Researcher: A tryptophan sits on a strand of the target, in a site that also takes in helical tyrosines and leucines and several loops. The target is the ribosomal silencing factor RsfS from Clostridia, and the design is a 64-residue minibinder.

Target sequence: MESNQNLAEEIGRLIDSKKGDDIVILDLRGISSVADYFVIASGNSDRQVVAIADHVEDELAKHGIYSKYKDGMKTGRWVVIDYHDILVHIFHKEERDYYNLERLWNDAKKIVLTVDSKGSIHYN

Starting binder: PSEEEKEEAYYEGLVPFFRILVRRRPDLSKEEIEKLYKYFVKAMGGISPEYVEKLKEIVEEYLR

In silico complex, binder last:
């Protein structure tokens, strides 16, 4: 059975396949009731941010996994996608640096993802 | 960032996050929402009280 961690990692792979940058998973279990995990990434333009968000949703829908809510698509500056226990955050890189969202949860276990050419996740 | 850029960041960057929280989690305590609001205000440093109150009004509207 897949855990929420496995789903967060798959979301990370989907973001990477659309050239999303600085992909980070925060494990918030026991720290915040907002979610179990955040998946945080950056795009270089508002159009890329929207494209990444669409890709994540389209690919997960093929496996019967649907977001409950999504917001931020009109501007492409900070898109949030709600997958129940996982919140996906896709920032334009200017907003990523400005808000520094992962700093707010310094106590969270941080998993920085690198995906190789075979699709394998490598942790920093 | 300029004062206009800070105001823009409040309305375009923070609103999607708080909309999702308040719509997704009607059972989420107002205390945790306020805690997150305070962290963003503190982390952004020097944001004017006027812009802070405008973001608070937006959050309160979605909590109703």
């Amino acid at each position: 059975m897949e855990s929420n961690q496995n789903l967060a990692e798959e979301i990370g792979r989907l973001i990477d396949s659309k050239k999303g940058d600085d992909i980070v998973i925060l494990d918030l279990r026991g720290i915040s009731s907002v979610a179990d995990y955040f998946v945080i990434a950056s795009g270089n333009s508002d159009r890329q941010v929207v494209a990444i968000a669409d890709h994540v949703e389209d690919e997960l829908a093929k496996h019967g996994i649907y977001s409950k809510y999504k917001d931020g698509m009109k501007t492409g500056r900070w898109v949030v996608i709600d997958y129940h226990d996982i919140l996906v955050h896709i920032f334009h890189k200017e907003e990523r640096d400005y808000y520094n969202l992962e700093r707010l949860w310094n106590d969270a276990k941080k998993i920085v993802l690198t995906v190789d050419s075979k699709g394998s996740i490598h942790y920093n | 960032p300029s004062e206009e850029e800070k105001e823009e960041a409040y309305y375009e960057g923070l609103v999607p996050f708080f909309r999702i929280l308040v719509r997704r989690r009607p059972d989420l305590s107002k205390e945790e929402i306020e805690k997150l609001y305070k962290y963003f205000v503190k982390a952004m440093g020097g944001i004017s009280p006027e812009y802070v109150e405008k973001l608070k009004e937006i959050v309160e509207e979605y909590l109703r």

Modeller: That tryptophan is the target's Trp78. All structures and outcomes here are computed, with a model's score of the predicted interface deciding each comparison in place of an experiment. Every mutant is compared with the parent sequence, the best design so far. Edited residues are the binder's, and the partners they touch are the target's.

Researcher: What do G13K and F40L do? In the binder's first helix, Gly13 grazes Trp78 and Tyr99. In its second, Phe40 lies against those residues, Leu101 and Leu104.

Modeller: The predicted effect is negative, and the model cannot place the mutant reliably. Lysine may crowd the aromatic rings, or leucine may cover too little of the hydrophobic patch.

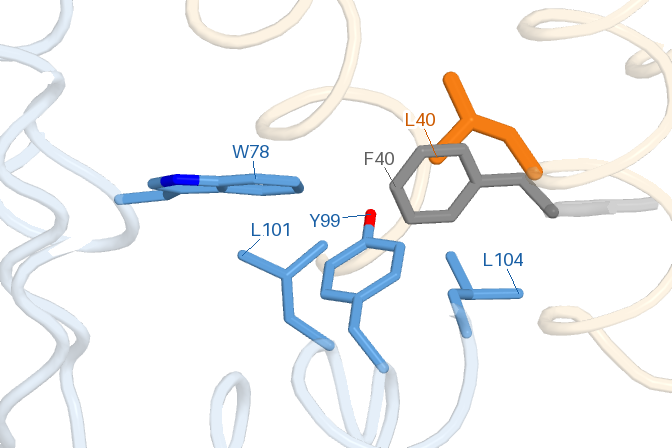
F40L is overlaid on the parent's pose near Trp78, Tyr99, Leu101 and Leu104, with the old side chain gray, the new one orange and target residues blue. Here and below, any dashes link polar atoms that lie close in one sampled model; the text goes by what most predictions agree on, which may be fewer bonds.

Researcher: And I20L with R25Y? Ile20 rests on Tyr69, Lys70, Asp71, Val80 and Asp82, while Arg25, in a loop, hydrogen-bonds to the backbone of Ser33 and Val34.

Modeller: This mutant is inferior by the score, with an uncertain binding mode. Leucine branches differently, and tyrosine cannot reproduce arginine's fan of hydrogen-bond donors. Either could matter.

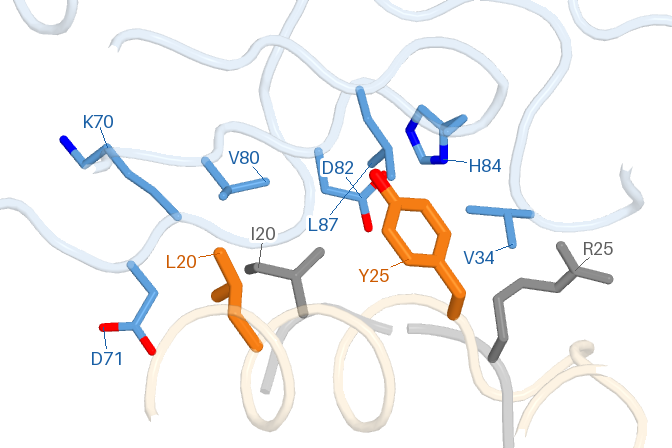
I20L and R25Y are overlaid on the parent's pose near Val34, Val80, Asp82 and His84.

Researcher: What about R23Q and Y39F? Arg23 leans on Tyr69, and Tyr39, in the second helix, on Leu104.

Modeller: The pair has a negative predicted effect and yields no dependable complex. The edits remove a charge and a hydroxyl, but the old contacts don't reveal which loss counts.

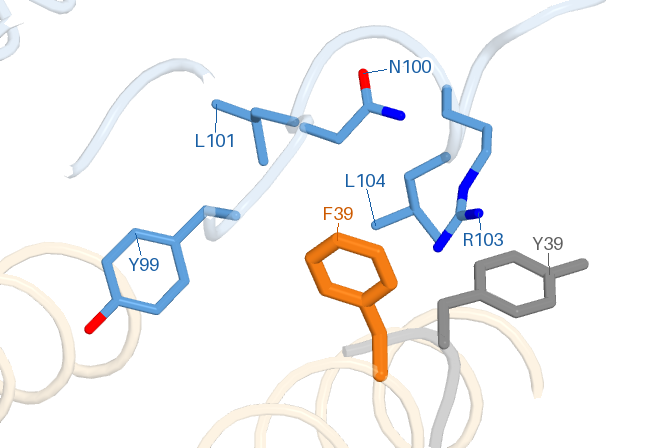
Y39F is shown with Tyr99, Leu101, Arg103 and Leu104.

Researcher: E12K and E32R both reverse a charge. Glu12 brushes Thr75, while the binder's Glu32 hydrogen-bonds to the target's Ser32 and Ser33 and touches Val34.

Modeller: By the score, the mutant is inferior, and its placement is unresolved. Arginine cannot accept hydrogen bonds from serine hydroxyls as glutamate can, which may contribute.

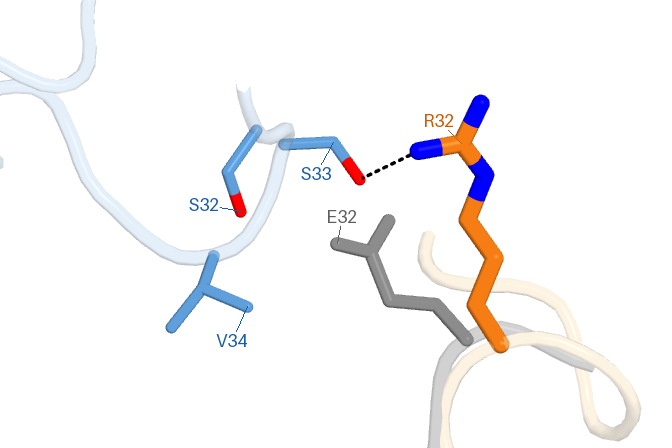
E32R is shown beside Ser32, Ser33 and Val34.

Researcher: Suppose I20P replaces the isoleucine over Val80 and its neighbours, and E32L the glutamate bonded to the serines?

Modeller: The predicted effect is negative, with no trustworthy arrangement of the chains. Proline probably disrupts the first helix, and leucine's side chain cannot hydrogen-bond.

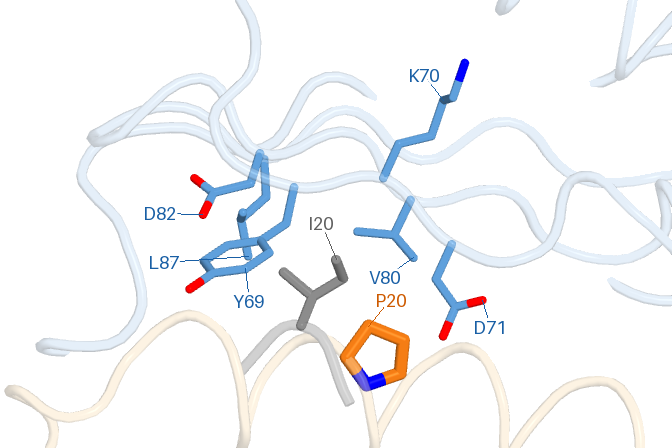
I20P is overlaid on the parent's pose near Tyr69, Val80 and Asp82.

Researcher: How does A9T fare with E32R? Ala9 has a backbone hydrogen bond to Tyr99, and Glu32 has its serine partners.

Modeller: It is inferior by the score, again without a reliable pose. The recurring loss of Glu32 is suggestive, but that edit never comes alone, and threonine is also a poorer helix former than alanine.

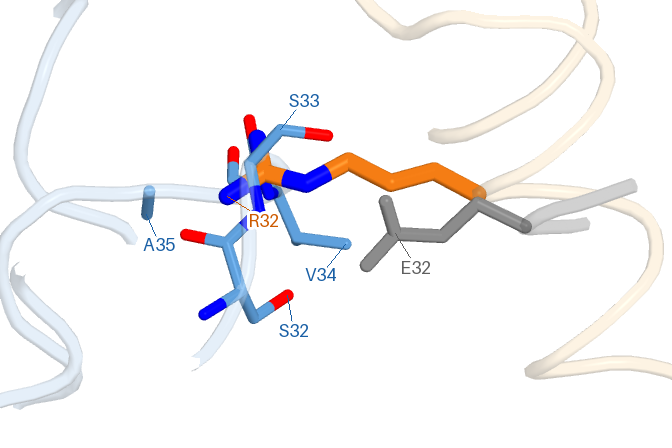
E32R is overlaid on the parent's pose beside Ser32, Ser33, Val34 and Ala35.

Researcher: What happens with L28S and F40M? Leu28, in the loop, touches Ser33, and Phe40 covers Trp78, Tyr99, Leu101 and Leu104.

Modeller: The predicted effect is neutral, so the starting design remains the parent sequence. Ser28 just reaches Val34, and Met40 retains Trp78 and Tyr99. Flexible methionine seems an adequate substitute for the ring here.

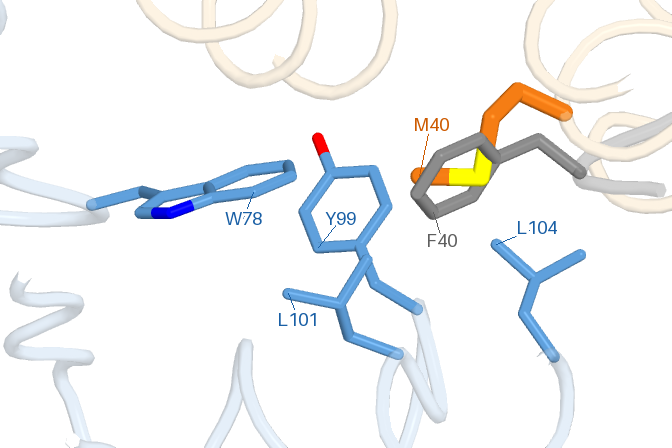
F40M is shown with Trp78, Tyr99, Leu101 and Leu104.

Researcher: And K6Q with L36F? Lys6 has no lasting partner, and Leu36, in the second helix, meets Trp105.

Modeller: The score is about level, and neither edit is kept. Gln6 stays clear of the target, while Phe36 spans Val34, Leu104 and Trp105. There is apparently room for a ring, without an evident benefit.

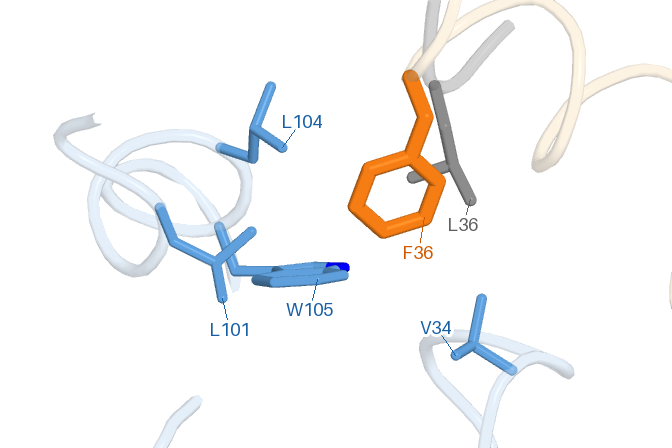
L36F is shown among Val34, Leu101, Leu104 and Trp105.

Researcher: What of F17L and Y39R? Phe17 sits against Trp78, Val80 and His89 on the target's strands, and Tyr39 against Leu104.

Modeller: This mutant is superior by the score and becomes the parent sequence. The binder shifts, with Leu17 meeting Trp78 and Leu101. Arg39 lies along Leu104 and Trp105, hydrogen-bonds to the Leu104 backbone and forms a salt bridge with Asp107. Elsewhere, the binder's Glu7 pairs with Arg103 and its Tyr10 reaches Asn100 and Arg103, while Leu14 leaves Trp78 and Tyr99 and Pro16 leaves Asp71. The gain may come from this overall reseating, and neither edit can be credited alone.

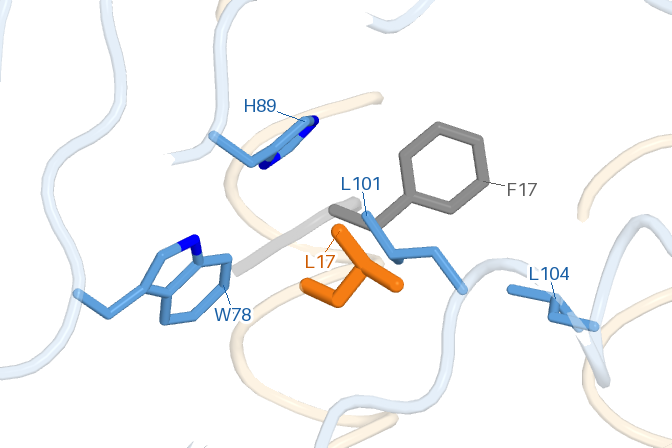
F17L is shown near Trp78, His89, Leu101 and Leu104, with the old binder overlaid on the new pose.

Researcher: Then what does R39I do by itself, replacing the arginine that engages Leu104, Trp105 and Asp107?

Modeller: Its predicted effect is neutral, and Arg39 stays. Ile39 keeps only Trp105, while Tyr10 gains a hydrogen bond to the Leu104 backbone. The salt bridge therefore looks dispensable.

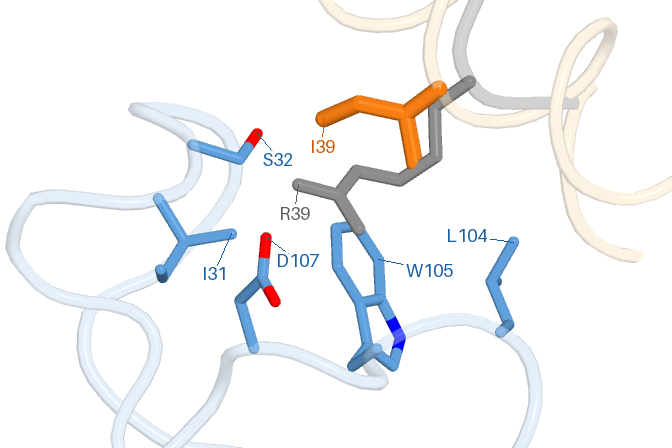
R39I is shown with Leu104, Trp105 and Asp107.

Researcher: How about A9G and Y10F in the first helix? Ala9 now touches Tyr98, and Tyr10 touches Asn100 and Arg103.

Modeller: The predicted effect is positive, and both edits carry forward. Gly9 only skims Tyr98 and Tyr99, while Phe10 adds Leu101 and Leu104 to the old partners. Glu32 loses its bond to Ser33, and Leu36 leaves Trp105. A ring without a hydroxyl may settle more readily among the leucines, though glycine could also be making room.

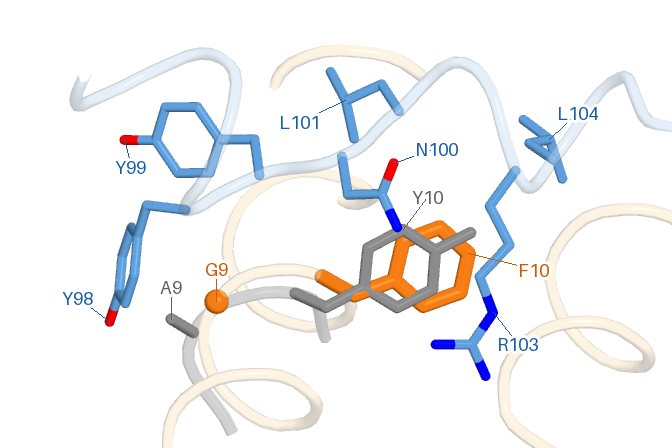
A9G and Y10F are shown with Tyr98, Tyr99, Asn100, Leu101, Arg103 and Leu104.

Researcher: What follows from L14F and L21Y? Leu14 contacts Leu104, and Leu21 contacts Val34 and Phe38.

Modeller: The mutant is far inferior by the score. Phe14 keeps Leu104, and Tyr21 extends its reach to Leu87 and Trp105, so the contacts don't explain the drop. The rings might strain the fit, or the hydroxyl might be unfavorably buried.

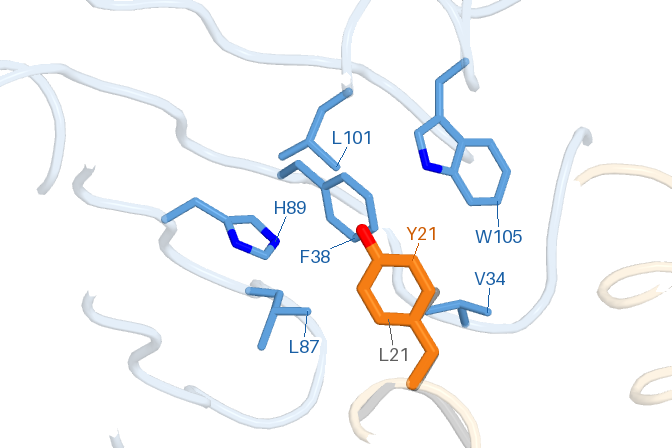
L21Y is shown among Val34, Phe38, Leu87 and Trp105.

Researcher: And K30E with K35A, in the second helix? Lys30 has no steady partner, and Lys35 just grazes Ile31.

Modeller: The predicted effect is strongly negative. Neither new residue holds a target contact, yet the binder's Glu7 and Phe10 lose Arg103 and its Glu12 loses a hydrogen bond to Tyr98. Arg19 gains a salt bridge to Asp71, among other rearrangements. Making the binder more negative may disfavor it against this acidic target, but the cause is unclear.

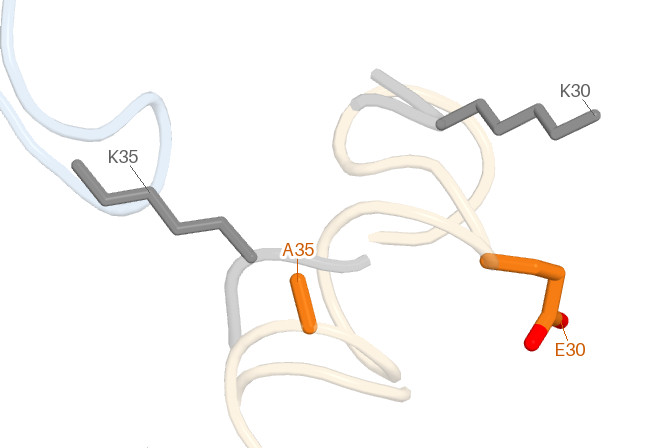
K30E and K35A are shown with the old binder overlaid on the new pose and no target residue close enough to draw.

Researcher: What about K35N with F40Y? Lys35 is at the fringe by Ile31, and Phe40 now rests on Leu104.

Modeller: That mutant is inferior by the score. Asn35 makes no lasting contact, Tyr40 keeps Leu104, and Glu32 regains its bond to Ser33. The contacts offer little explanation, though losing lysine's charge or adding a hydroxyl near a hydrophobic surface could be costly.

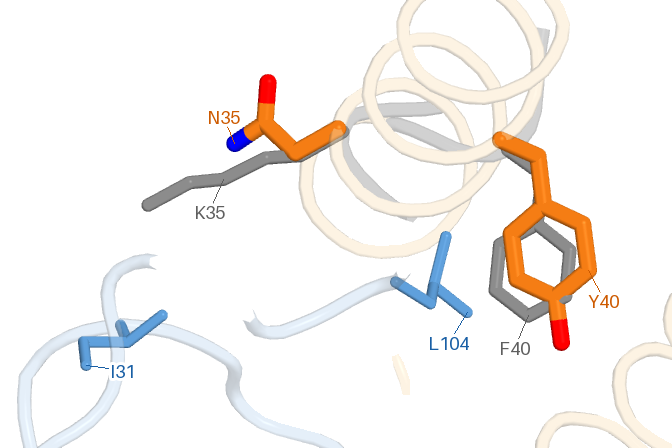
F40Y and K35N are shown with Ile31 and Leu104.

Researcher: What does P16L do alone? Pro16 lies within the first helix, against Trp78.

Modeller: The predicted effect is positive, giving a new parent sequence. Leu16 touches both Trp78 and Tyr99. The binder's Glu12 also reaches Tyr99, Leu14 reaches Leu101, and Ile20 reaches Trp78. Leucine probably helps by covering the aromatic rings and restoring the helical backbone hydrogen bond that proline cannot donate.

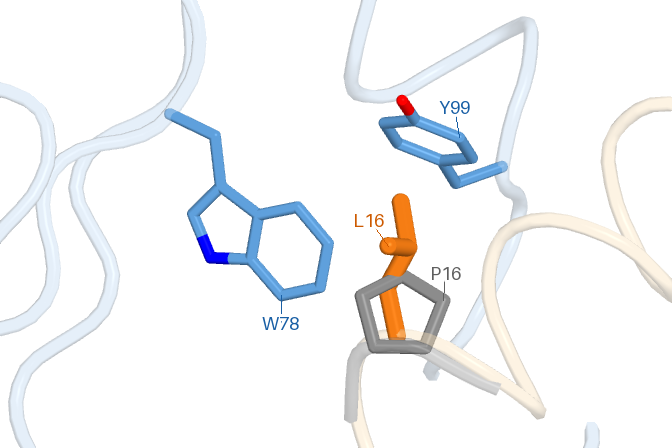
P16L is shown beside Trp78 and Tyr99.

Researcher: And L17H with R39Y? Leu17 touches Trp78 and Leu101, and Arg39 engages Leu104, Trp105 and Asp107.

Modeller: By the score they are about even with the parent sequence, which stands. His17 adds Phe38 and Trp105, hydrogen-bonding to the latter. Tyr39 gives up Asp107, keeps the other partners and touches Ile31. Meanwhile Phe10 and Leu14 lose Leu101, and Ile20 loses Trp78, so gains and losses may cancel.

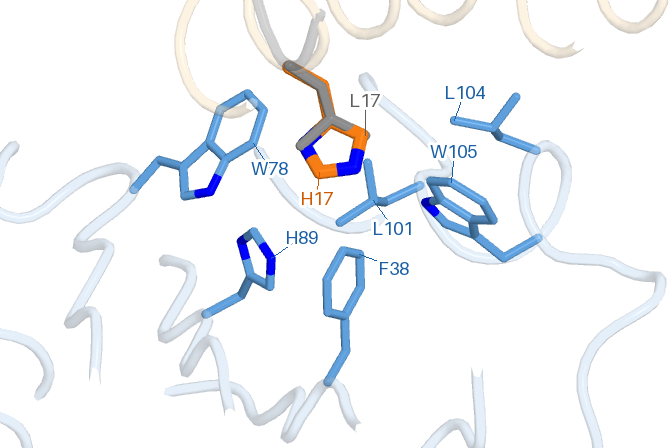
L17H is shown among Phe38, Trp78, Leu101 and Trp105.

Researcher: How do L16F and E32K fare? Leu16 covers Trp78 and Tyr99, and Glu32 now only brushes Ser33.

Modeller: The predicted effect is large and negative. Lys32 remains marginal, and Phe16 retains only Trp78. Glu12 loses Tyr99, while Leu17 and Ile20 lose Trp78. The bulky ring may push its neighbours away, although the charge reversal cannot be excluded.

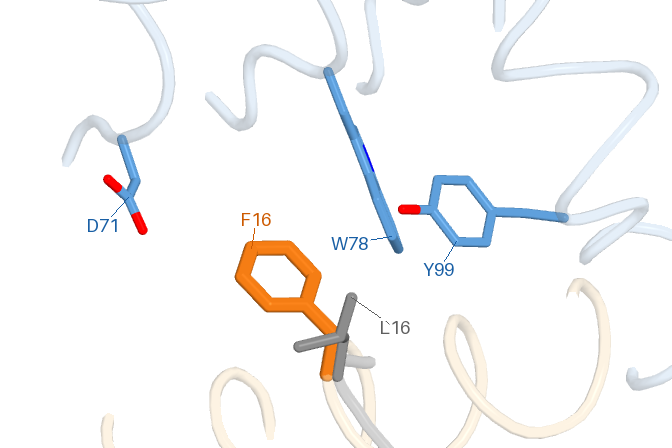
L16F is shown with Asp71, Trp78 and Tyr99.

Researcher: What about R24L and I47E? Arg24 ends the first helix, touching Leu87, forming a salt bridge with Asp82 and making backbone-mediated hydrogen bonds with Val34, Lys68 and His84. Ile47, in a loop, has no steady partner.

Modeller: The mutant is superior by the score, and both edits are kept. Leu24 nestles against Tyr69 and Leu87, while Glu47 stays off the interface. The binder's Arg25 takes over Asp82 and the His84 backbone, though it loses Ser33 and approaches the like-charged Lys68, and Leu21 loses Phe38. Plausibly leucine suits the hydrophobic spot while its neighbour supplies the polar bonds, but Glu47 may contribute too.

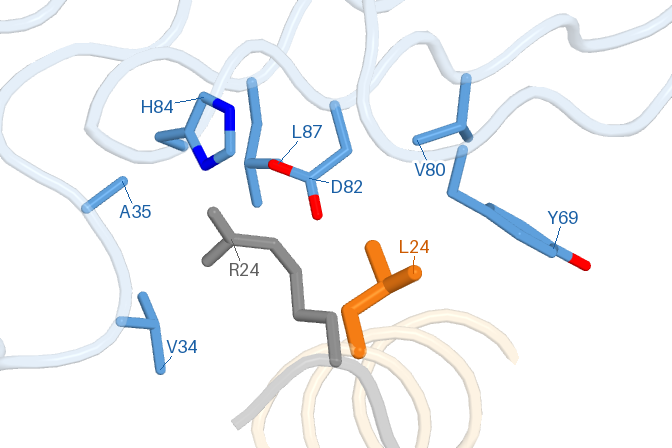
R24L is shown with Val34, Tyr69, Asp82, His84 and Leu87.

Researcher: Which design is best overall?

Modeller: That one, carrying A9G, Y10F, P16L, F17L, R24L, Y39R and I47E. It is far superior to the start by the score, with a confidently predicted interface, although real binding is unknown.

Final binder: PSEEEKEEGFYEGLVLLFRILVRLRPDLSKEEIEKLYKRFVKAMGGESPEYVEKLKEIVEEYLR

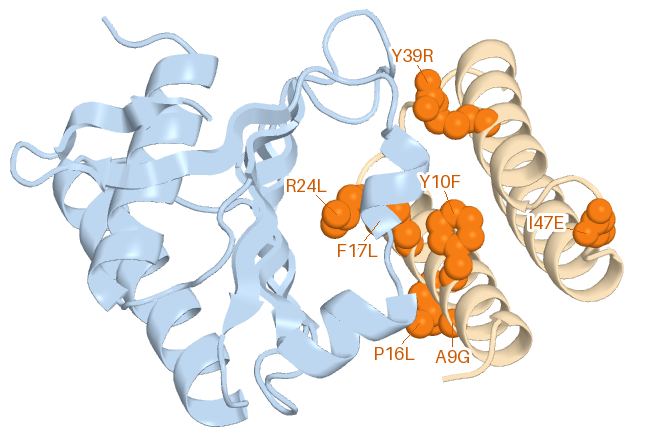
The final complex has the target in pale blue, the binder in pale orange and the side chains that differ from the start as orange spheres.

Researcher: So what does this target want from a binder?

Modeller: The predictions favor a helix with a largely aliphatic face. The binder's Leu16, Leu17 and Ile20 gather around the target's Trp78, with Leu16 the only improvement isolated by a single edit. Phe10, Leu14 and Phe40 cover the patch formed by the target's Leu101 and Leu104, while Leu21 meets Val34 and Leu24 meets Tyr69 and Leu87.

Around that face, the modelled interface pairs the binder's Glu7 with Arg103, Glu12 with Tyr98, Arg23 with Tyr69 and Arg25 with Asp82. Position 39 accepts arginine, isoleucine or tyrosine, all touching the target's Trp105.

The predictions argue against proline within the first helix. More tentatively, since these edits came in pairs, they disfavor aromatic rings at binder positions 14, 16 and 21, replacing Glu32, and removing Lys30 or Lys35. Extra contacts alone are no guarantee of stronger predicted binding.